Target, a metallopeptidase family protein from an Elusimicrobiota bacterium: MDMNQFEKIIEEAFNRIPRKFKKILEKENIRLLPRESVPAAVKDKFKNSIVFGVFIGVPHNKRSIFNIQSEPTRIELYKESFVMAFTEQEEMETQIIKTVIHEIGHYFGFSEDELRNYLV

Starting binder, a nanobody (VHH) of 120 residues: QVQLQESGGGLVQAGGSLRLSCAASGSTDGISAMDWDRQAPGKQRELVATITSGGGTKYADSVKGRFTISRDNAKNTVYLQMNSLKPEDTAVYYCNAWLNDPGGYWVLYWGQGTQVTVSS

Predicted complex (target, then binder):
């Protein structure tokens, strides 16, 4: 699978994200960015695991005038990880949706129980 | 690092019961959910059941009413009680742990799997 195919899968997954979270992505200008591989340092930190994504930004509930964000808020998604874990596009889309919901949920301070009804 | 050890698999006759265990050890802080997946020969891996850190559960339609996922927080152990087993439940059962890292990473750990064989 090349990066263009992965980007297409992300676009299809985005269309399936529940409206509540899709509105948050749009309102907060949070980008979903594909990445080829997990950085070596991250693999070393989480040995014997699969890292699907990372949230980069200041948590919404901790914003202040003294904490000015200078870089784009984004969720990075690692193609290598999805290909390693799944063979079917539907499975990858479902997992992308779960990853995005979890990353947004933690960004806004949602509990796992609050997120449960949006997952699977 | 998180290590997962599944146990409790084996051979059982149709209509019987098995209880699977998955013990999590290592750096278990941040585990947000634990799952049971299964993979039968020649088939895709499928989610069987999930339990969140807050105790919420979800099940695949194929196992609802027959399987129960539960957790013992003191032992960092998740159980899958499988009742009314059918030959169609024959598979390798995998334990998964999902971790929310404070650095924003969404991380999956997998176990080695335990074989469940249901004879007719």

The site on the target comprises strand residues Ser49 to Phe55, the adjoining Val42, Lys45, Phe46, Lys47 and Asn48, and a helical surface bearing His102, Glu103, His106, Glu112, Asp113 and Arg116. The starting binder lays CDR3 along the strand, pairing backbone with backbone through Gly104, Trp106 and Leu108, while CDR1 and CDR2 approach the helical surface. Numbering is sequential along each chain and follows no antibody scheme. All structures and binding effects here are computed, not measured, and may be mistaken.

In trial 1, the binder bearing Asn100Ser is predicted to outperform the starting design. In CDR3, Asn100 rests against the target's His106 and hydrogen-bonds to its Glu112, whereas serine hydrogen-bonds to His106 itself. A distant hydrogen bond from binder Gln44 to target Thr87 disappears. The short hydroxyl side chain may fit the histidine better in this setting. The variant becomes the running best.

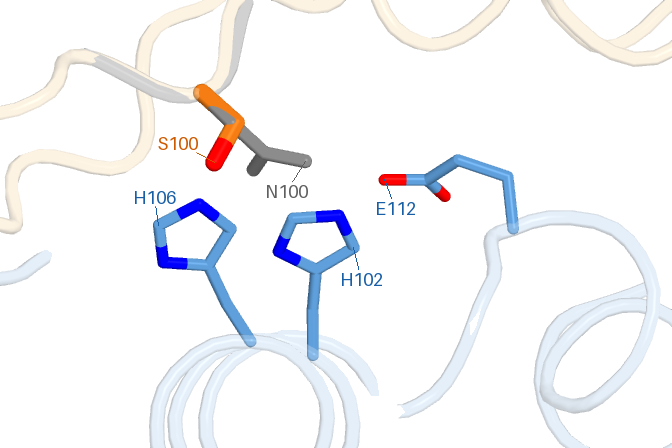
Asn100Ser near target His102, His106 and Glu112, with the old side chain in gray, the new one in orange and target residues in blue. Here and below, any dashes link polar atoms that lie close in one sampled model; the text follows the consensus of the predictions, so the two can differ.

Once Gly56Tyr and Leu108Tyr are introduced in trial 2, the binder is modelled as a weaker one. In CDR2, Tyr56 lies against target Asp113 and Arg116, which glycine only grazes. Tyr108 retains the leucine's backbone bond to target Ile50 and its contact with Phe52. Among smaller shifts, binder Thr50 and Lys58 leave target Val120. The contacts offer no clear cause for the decline, and neither mutation is kept.

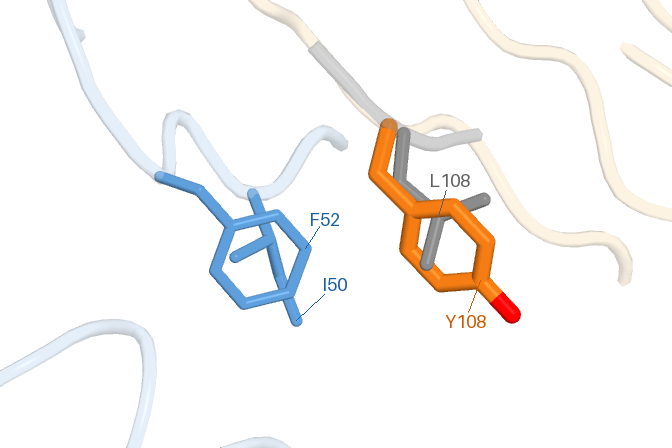
Leu108Tyr beside target Ile50 and Phe52.

In trial 3, Tyr109Arg is predicted to strengthen binding. The CDR3 tyrosine leans on target Asn48 and Ser49, while arginine hydrogen-bonds to Ser49 and to the backbone of Lys47. A long, flexible hydrogen-bond donor plausibly suits this polar stretch better than a ring. Elsewhere, binder Ser32 gains hydrogen bonds to target His102 and Glu112, and binder Thr52 loses its bond to target Asp113. Arg109 joins Ser100 in the running best.

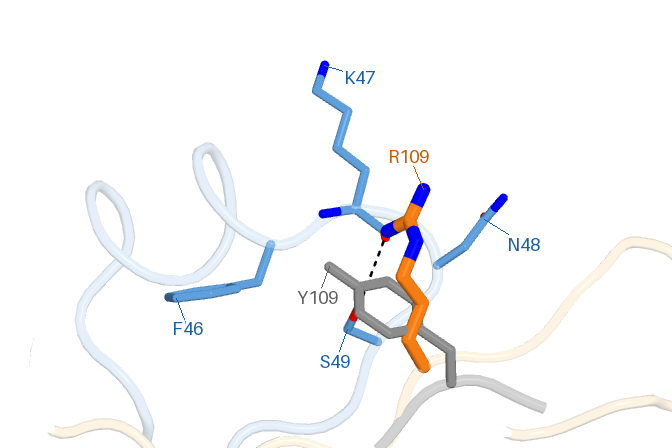
Tyr109Arg beside target Phe46, Lys47, Asn48 and Ser49.

What Ser53Arg and Leu108Val do in trial 4 is sharply reduce predicted binding. Beforehand, Ser53 in CDR2 skims target Glu112, and Leu108 pairs with the backbone of target Ile50. Afterwards, the binder cannot be placed reliably. Arginine could crowd CDR2, or the shorter valine could cover the strand less well, but the effects cannot be separated. Both mutations are dropped.

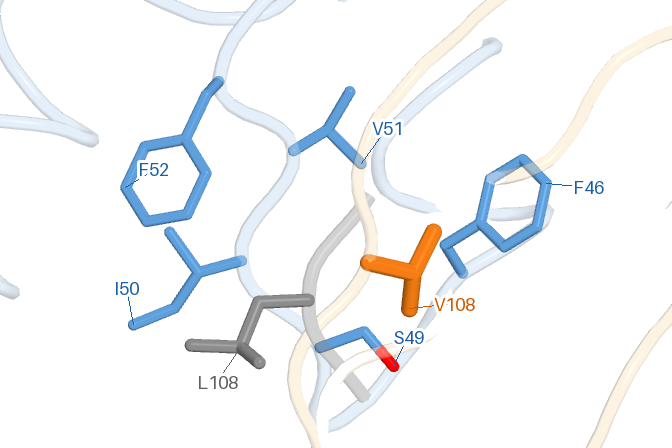
Leu108Val with target Phe46 and Ser49 to Phe52.

In trial 5, the computed affinity conferred by Gly54Ala and Ser100Lys trails that of the running best by a wide margin. The binder adopts a different pose. Position 54 leaves the fringe of target Asp113 and Arg116 to brush Glu12, and position 100 exchanges target His106 for a salt bridge with Glu7. That bridge belongs to the displaced pose and says little about the original site. The pair is discarded.

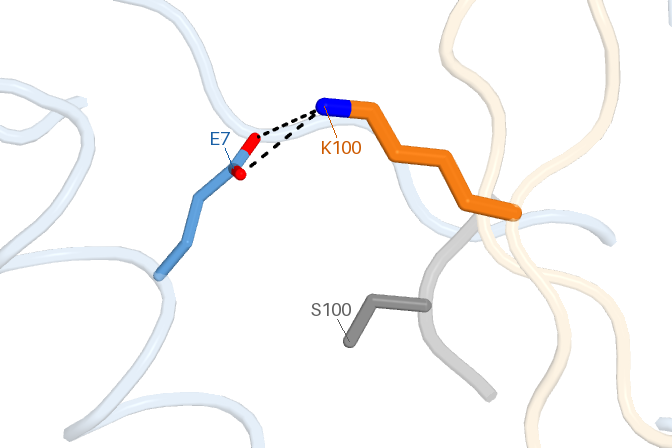
Ser100Lys and target Glu7, with the old binder laid onto the new pose.

The binder bearing Tyr105Asp and Arg109Phe, in trial 6, is predicted to underperform the running best badly. Tyr105 in CDR3 ordinarily nestles among target Val42, Phe46, Val51 and Val54, and Arg109 bonds to target Lys47 and Ser49. The variant has no dependable pose. Aspartate brings charge to a nonpolar patch, and the phenylalanine side chain cannot donate hydrogen bonds, so either could be responsible. Neither is retained.

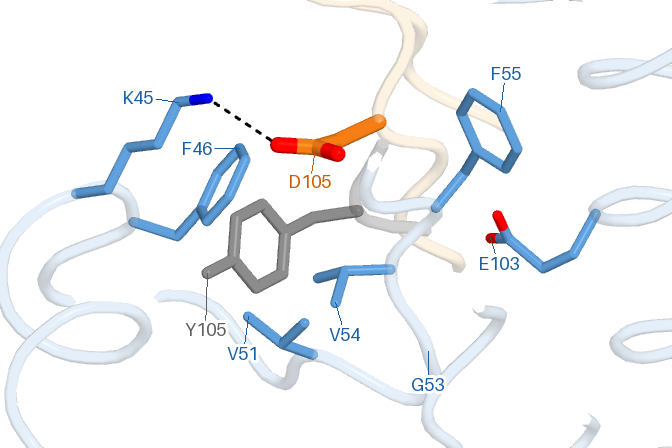
Tyr105Asp among target Phe46, Val51, Val54 and neighboring residues.

Once Tyr105Phe and Leu108Ala are introduced in trial 7, the binder is expected to be much weaker. No trustworthy complex emerges to replace the original contacts, those of Tyr105 with the nonpolar patch and of Leu108 with target Ile50. Phenylalanine removes only a hydroxyl, whereas alanine removes most of a side chain. The latter is the more drastic change, but this pairing leaves open whether Phe105 alone is tolerated. The running best stands.

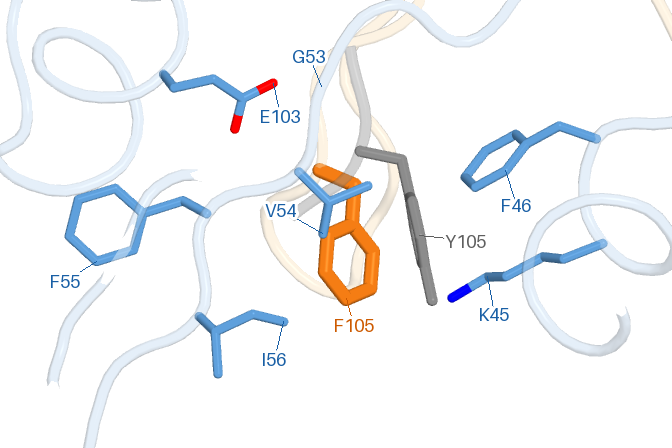
Tyr105Phe near target Phe46, Val54 and Phe55.

In trial 8, Gly54Trp and Leu108Tyr are predicted to strengthen binding. Where Gly54 hardly reaches target Asp113 and Arg116, tryptophan settles against Arg116 and Leu119. Its broad ring is well suited to lying along arginine and leucine side chains. Tyr108 keeps the backbone bond to target Ile50 and adds contact with Phe52, which Leu108 lacks in this background. Tyr108 also appears in the weaker variant of trial 2, so its partner mutation or background probably matters, and neither mutation can be credited alone. Both are carried forward.

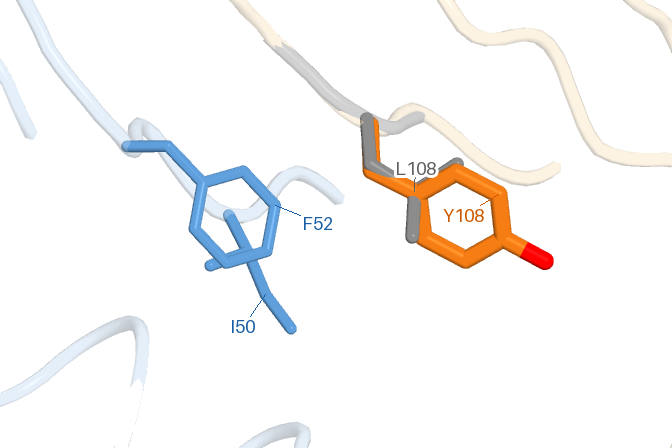
Leu108Tyr against target Ile50 and Phe52.

What Tyr105Asn does in trial 9 is greatly reduce modelled binding. With the ring removed from among target Val42, Phe46, Val51 and Val54, no reliable pose remains. Because this mutation is made alone, the loss can be assigned to position 105. A small polar amide presumably cannot fill the hydrophobic patch. Tyr105 stays.

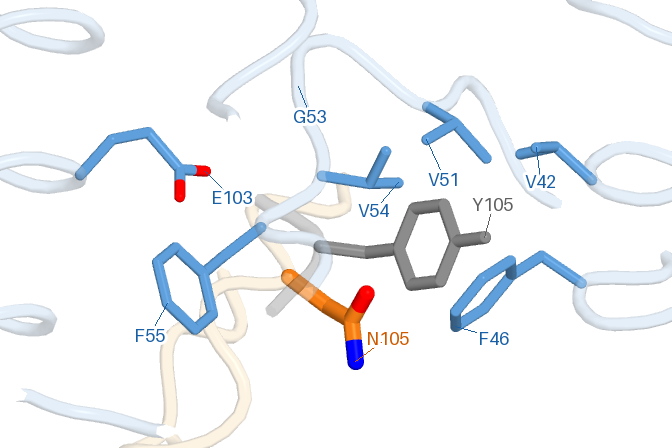
Tyr105Asn amid target Val42, Phe46, Val51 and Val54.

In trial 10, the predicted affinity conferred by Tyr108Asp falls far short of the running best. Tyrosine pairs with the backbone of target Ile50 and covers Phe52, while the aspartate variant yields no credible placement. Aspartate could in principle make the same backbone bond, but it is a poor strand former and an unfavorable neighbor for nonpolar residues. Leucine and tyrosine, which both support a pose, probably supply useful hydrophobic bulk. Tyr108 is retained.

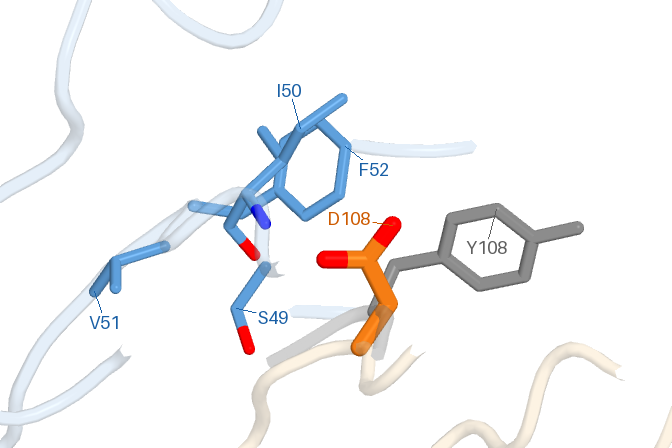
Tyr108Asp beside target Ser49 to Phe52, with the variant laid onto the earlier design's pose.

The binder bearing Tyr105Asn and Tyr108Arg, in trial 11, is computed to perform far below the running best. The rings that meet the target's nonpolar patch and its Phe52 are both removed, and the pose becomes indeterminate. Tyr105Asn has this effect by itself, so the trial shows only that Arg108 does not rescue it. Both mutations are rejected.

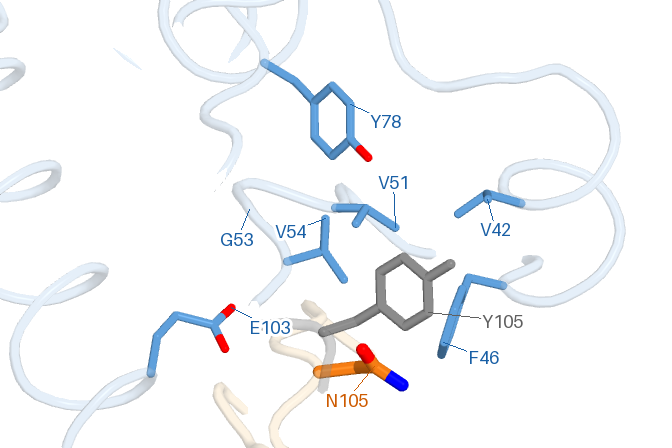
Tyr105Asn near target Val42, Phe46, Val51 and Val54, with the variant laid onto the earlier design's pose.

Once Gly104Asn and Val107Pro are introduced in trial 12, the binder is predicted to be far weaker. In the running best, Gly104 pairs with the backbone of target Phe55, and Val107 touches target Phe46. The variant cannot be positioned with confidence. Proline lacks an amide hydrogen and tends to break strands, while asparagine adds bulk where the backbones meet. Either could upset the pairing, and neither is kept.

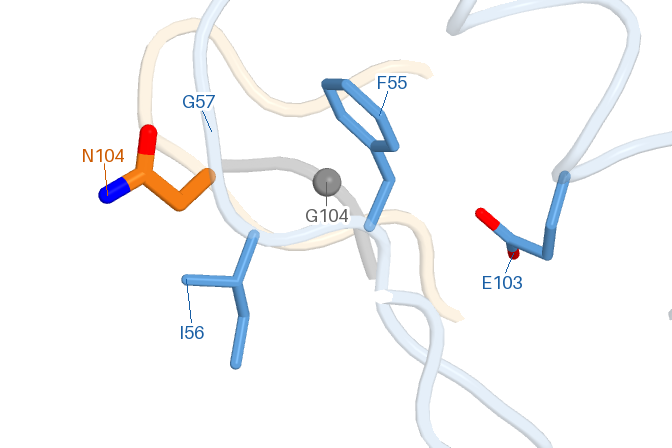
Gly104Asn near target Phe55, Ile56, Gly57 and Glu103.

In trial 13, Trp54Tyr and Tyr105Val are predicted to weaken binding severely. They shrink the binder's ring against target Arg116 and Leu119 and remove its ring from the patch around target Phe46, leaving no convincing pose. Valine is hydrophobic but may be too short for that patch, although the simultaneous change at position 54 prevents a firm conclusion. The running best is unchanged.

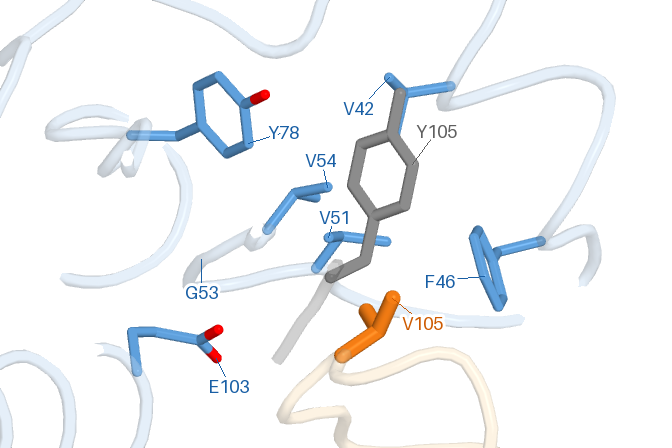
Tyr105Val among target Val42, Phe46, Val51 and Val54.

What Ser100His and Arg109Tyr do in trial 14 is reduce expected binding by a large amount. Ser100 sits against target His106, whereas histidine only grazes target Glu103. Tyr109 touches target Ser49 but gives up the arginine's hydrogen bonds to it and to Lys47. Binder Ser32 also loses its bonds to target His102 and Glu112, and binder Trp106 its packing against target Phe52. The result agrees with the preference for arginine in trial 3, though His100 may share responsibility. Both are set aside.

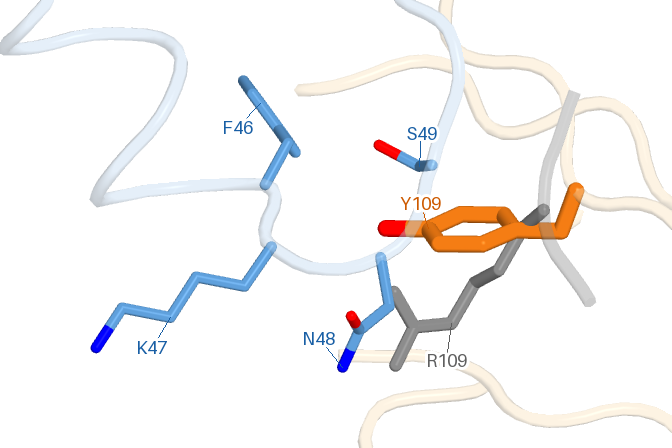
Arg109Tyr beside target Phe46 to Ser49.

In trial 15, the modelled affinity conferred by Ser100Gln and Val107Leu exceeds that of the running best. Glutamine preserves the serine's contact with target His106 and reaches Glu103 with a hydrogen bond. Leucine extends the valine's contact with target Phe46 to include Val51, plausibly covering more of the nonpolar surface. The gain comes despite the loss of a salt bridge between binder Asp101 and target Lys45. The two mutations, whose shares are unresolved, enter the running best together.

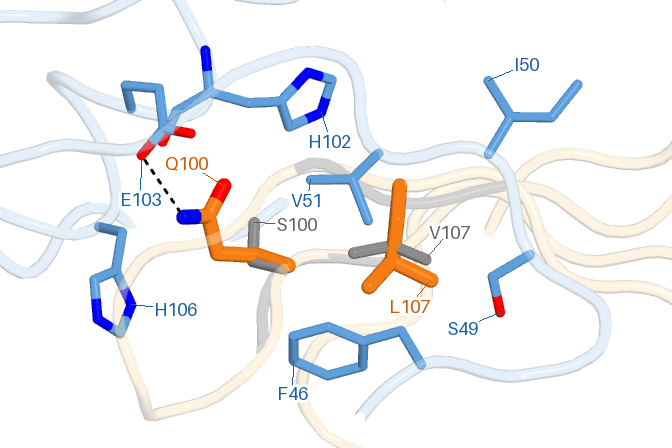
Val107Leu and Ser100Gln with target Phe46, Val51, Glu103, His106 and their neighbors.

The binder bearing Ser32Leu and Tyr105Asn, in trial 16, is predicted to underperform the running best heavily. Leucine in CDR1 cannot reproduce the serine hydroxyl's bonding near target His102 and Glu112, and asparagine again strips the ring from the nonpolar patch. No reliable complex results. Since Tyr105Asn alone does as much in trial 9, the cost of Leu32 is unknown. Neither is adopted.

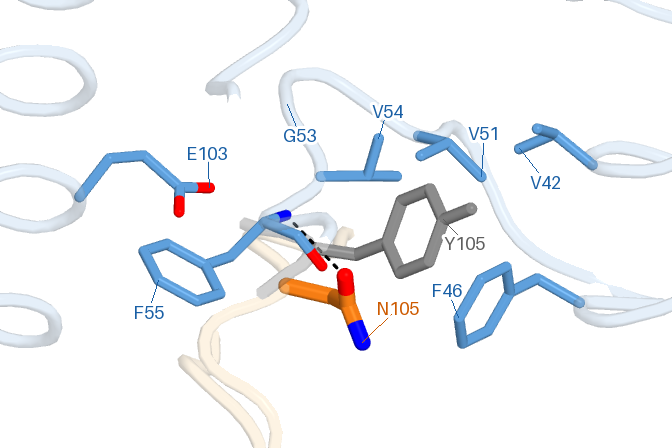
Tyr105Asn with target Val42, Phe46, Val51 and Val54.

Once Pro102Asp is introduced in trial 17, the binder is predicted to be neither appreciably tighter nor weaker. Pro102 in CDR3 hydrogen-bonds through its backbone to target His106, which aspartate scarcely contacts. That bond therefore seems to contribute little, or its loss is offset in a way the contacts do not reveal. Proline remains.

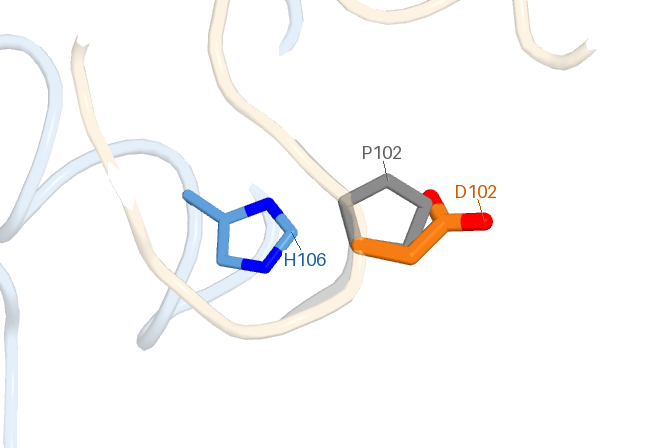
Pro102Asp next to target His106.

In trial 18, Gly104Arg is predicted to weaken binding greatly. The backbone bond to target Phe55 survives, and binder Pro102 gains contact with target Phe46, but binder Ser32 loses its hold on target His102 and Glu112. A side chain at position 104 may shift the surrounding loops, a reading also compatible with trial 12. Glycine is kept.

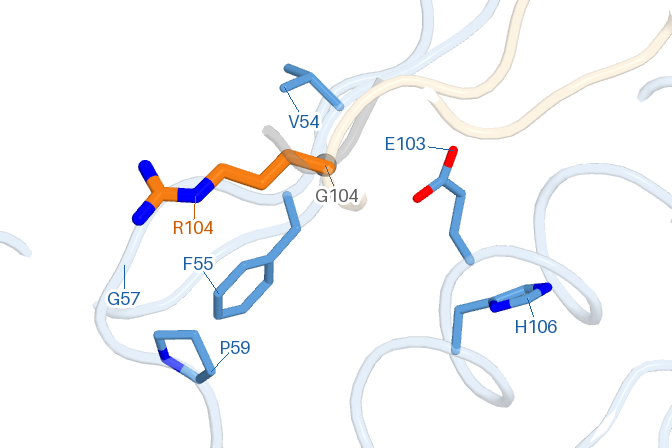
Gly104Arg near target Val54, Phe55, Glu103 and His106.

What Gln100Asn does in trial 19 is leave predicted binding about as it was. The shorter amide gives up the hydrogen bond to target Glu103 and rests against His102 and His106, while binder Ser53 gains contact with target Glu112. The Glu103 bond thus appears dispensable. Asparagine trails serine in trial 1 yet matches glutamine here, suggesting that preferences at position 100 depend on the rest of the binder. Gln100 stays.

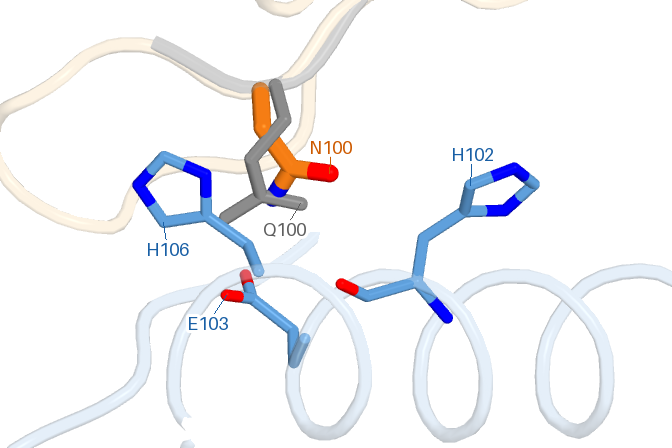
Gln100Asn beside target His102, Glu103 and His106.

The overall best is the design from trial 15, which differs from the start by Gly54Trp, Asn100Gln, Val107Leu, Leu108Tyr and Tyr109Arg. It is predicted to bind far better than the starting binder, through a confidently modelled interface.

Final binder: QVQLQESGGGLVQAGGSLRLSCAASGSTDGISAMDWDRQAPGKQRELVATITSWGGTKYADSVKGRFTISRDNAKNTVYLQMNSLKPEDTAVYYCNAWLQDPGGYWLYRWGQGTQVTVSS

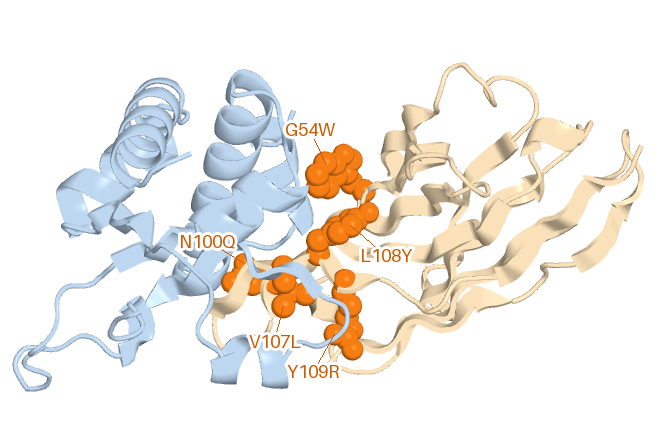
The whole final complex, with the target in pale blue, the binder in pale orange and side chains that differ from the start as orange spheres.

The predictions favor a binder whose CDR3 pairs with the target's strand from Ile50 to Phe55, using the backbones of Gly104, Trp106 and Tyr108. Binder Tyr105 supplies a large ring for target Val42, Phe46, Val51 and Val54, with Leu107 adding hydrophobic cover alongside. Position 104 does best as glycine, and position 108 with a bulky, largely nonpolar residue. Binder Trp106 lies against target Phe52, Thr99 and His102, but is never varied.

Around this core, the predictions favor arginine at binder position 109 for the target's Ser49 and Lys47 backbone, and a neutral polar residue (serine, asparagine or glutamine) at position 100 beside target His106. They also support keeping binder Ser32 bonded to target His102 and Glu112 and, on evidence from paired mutations, a tryptophan at position 54 against target Arg116 and Leu119. Binder position 102 tolerates aspartate. The changes most clearly to avoid are a small polar residue at 105, aspartate at 108 and a bulky side chain at 104. Proline at 107, small residues at 108 and lysine or histidine at 100 are also suspect, though each is tested only alongside another mutation.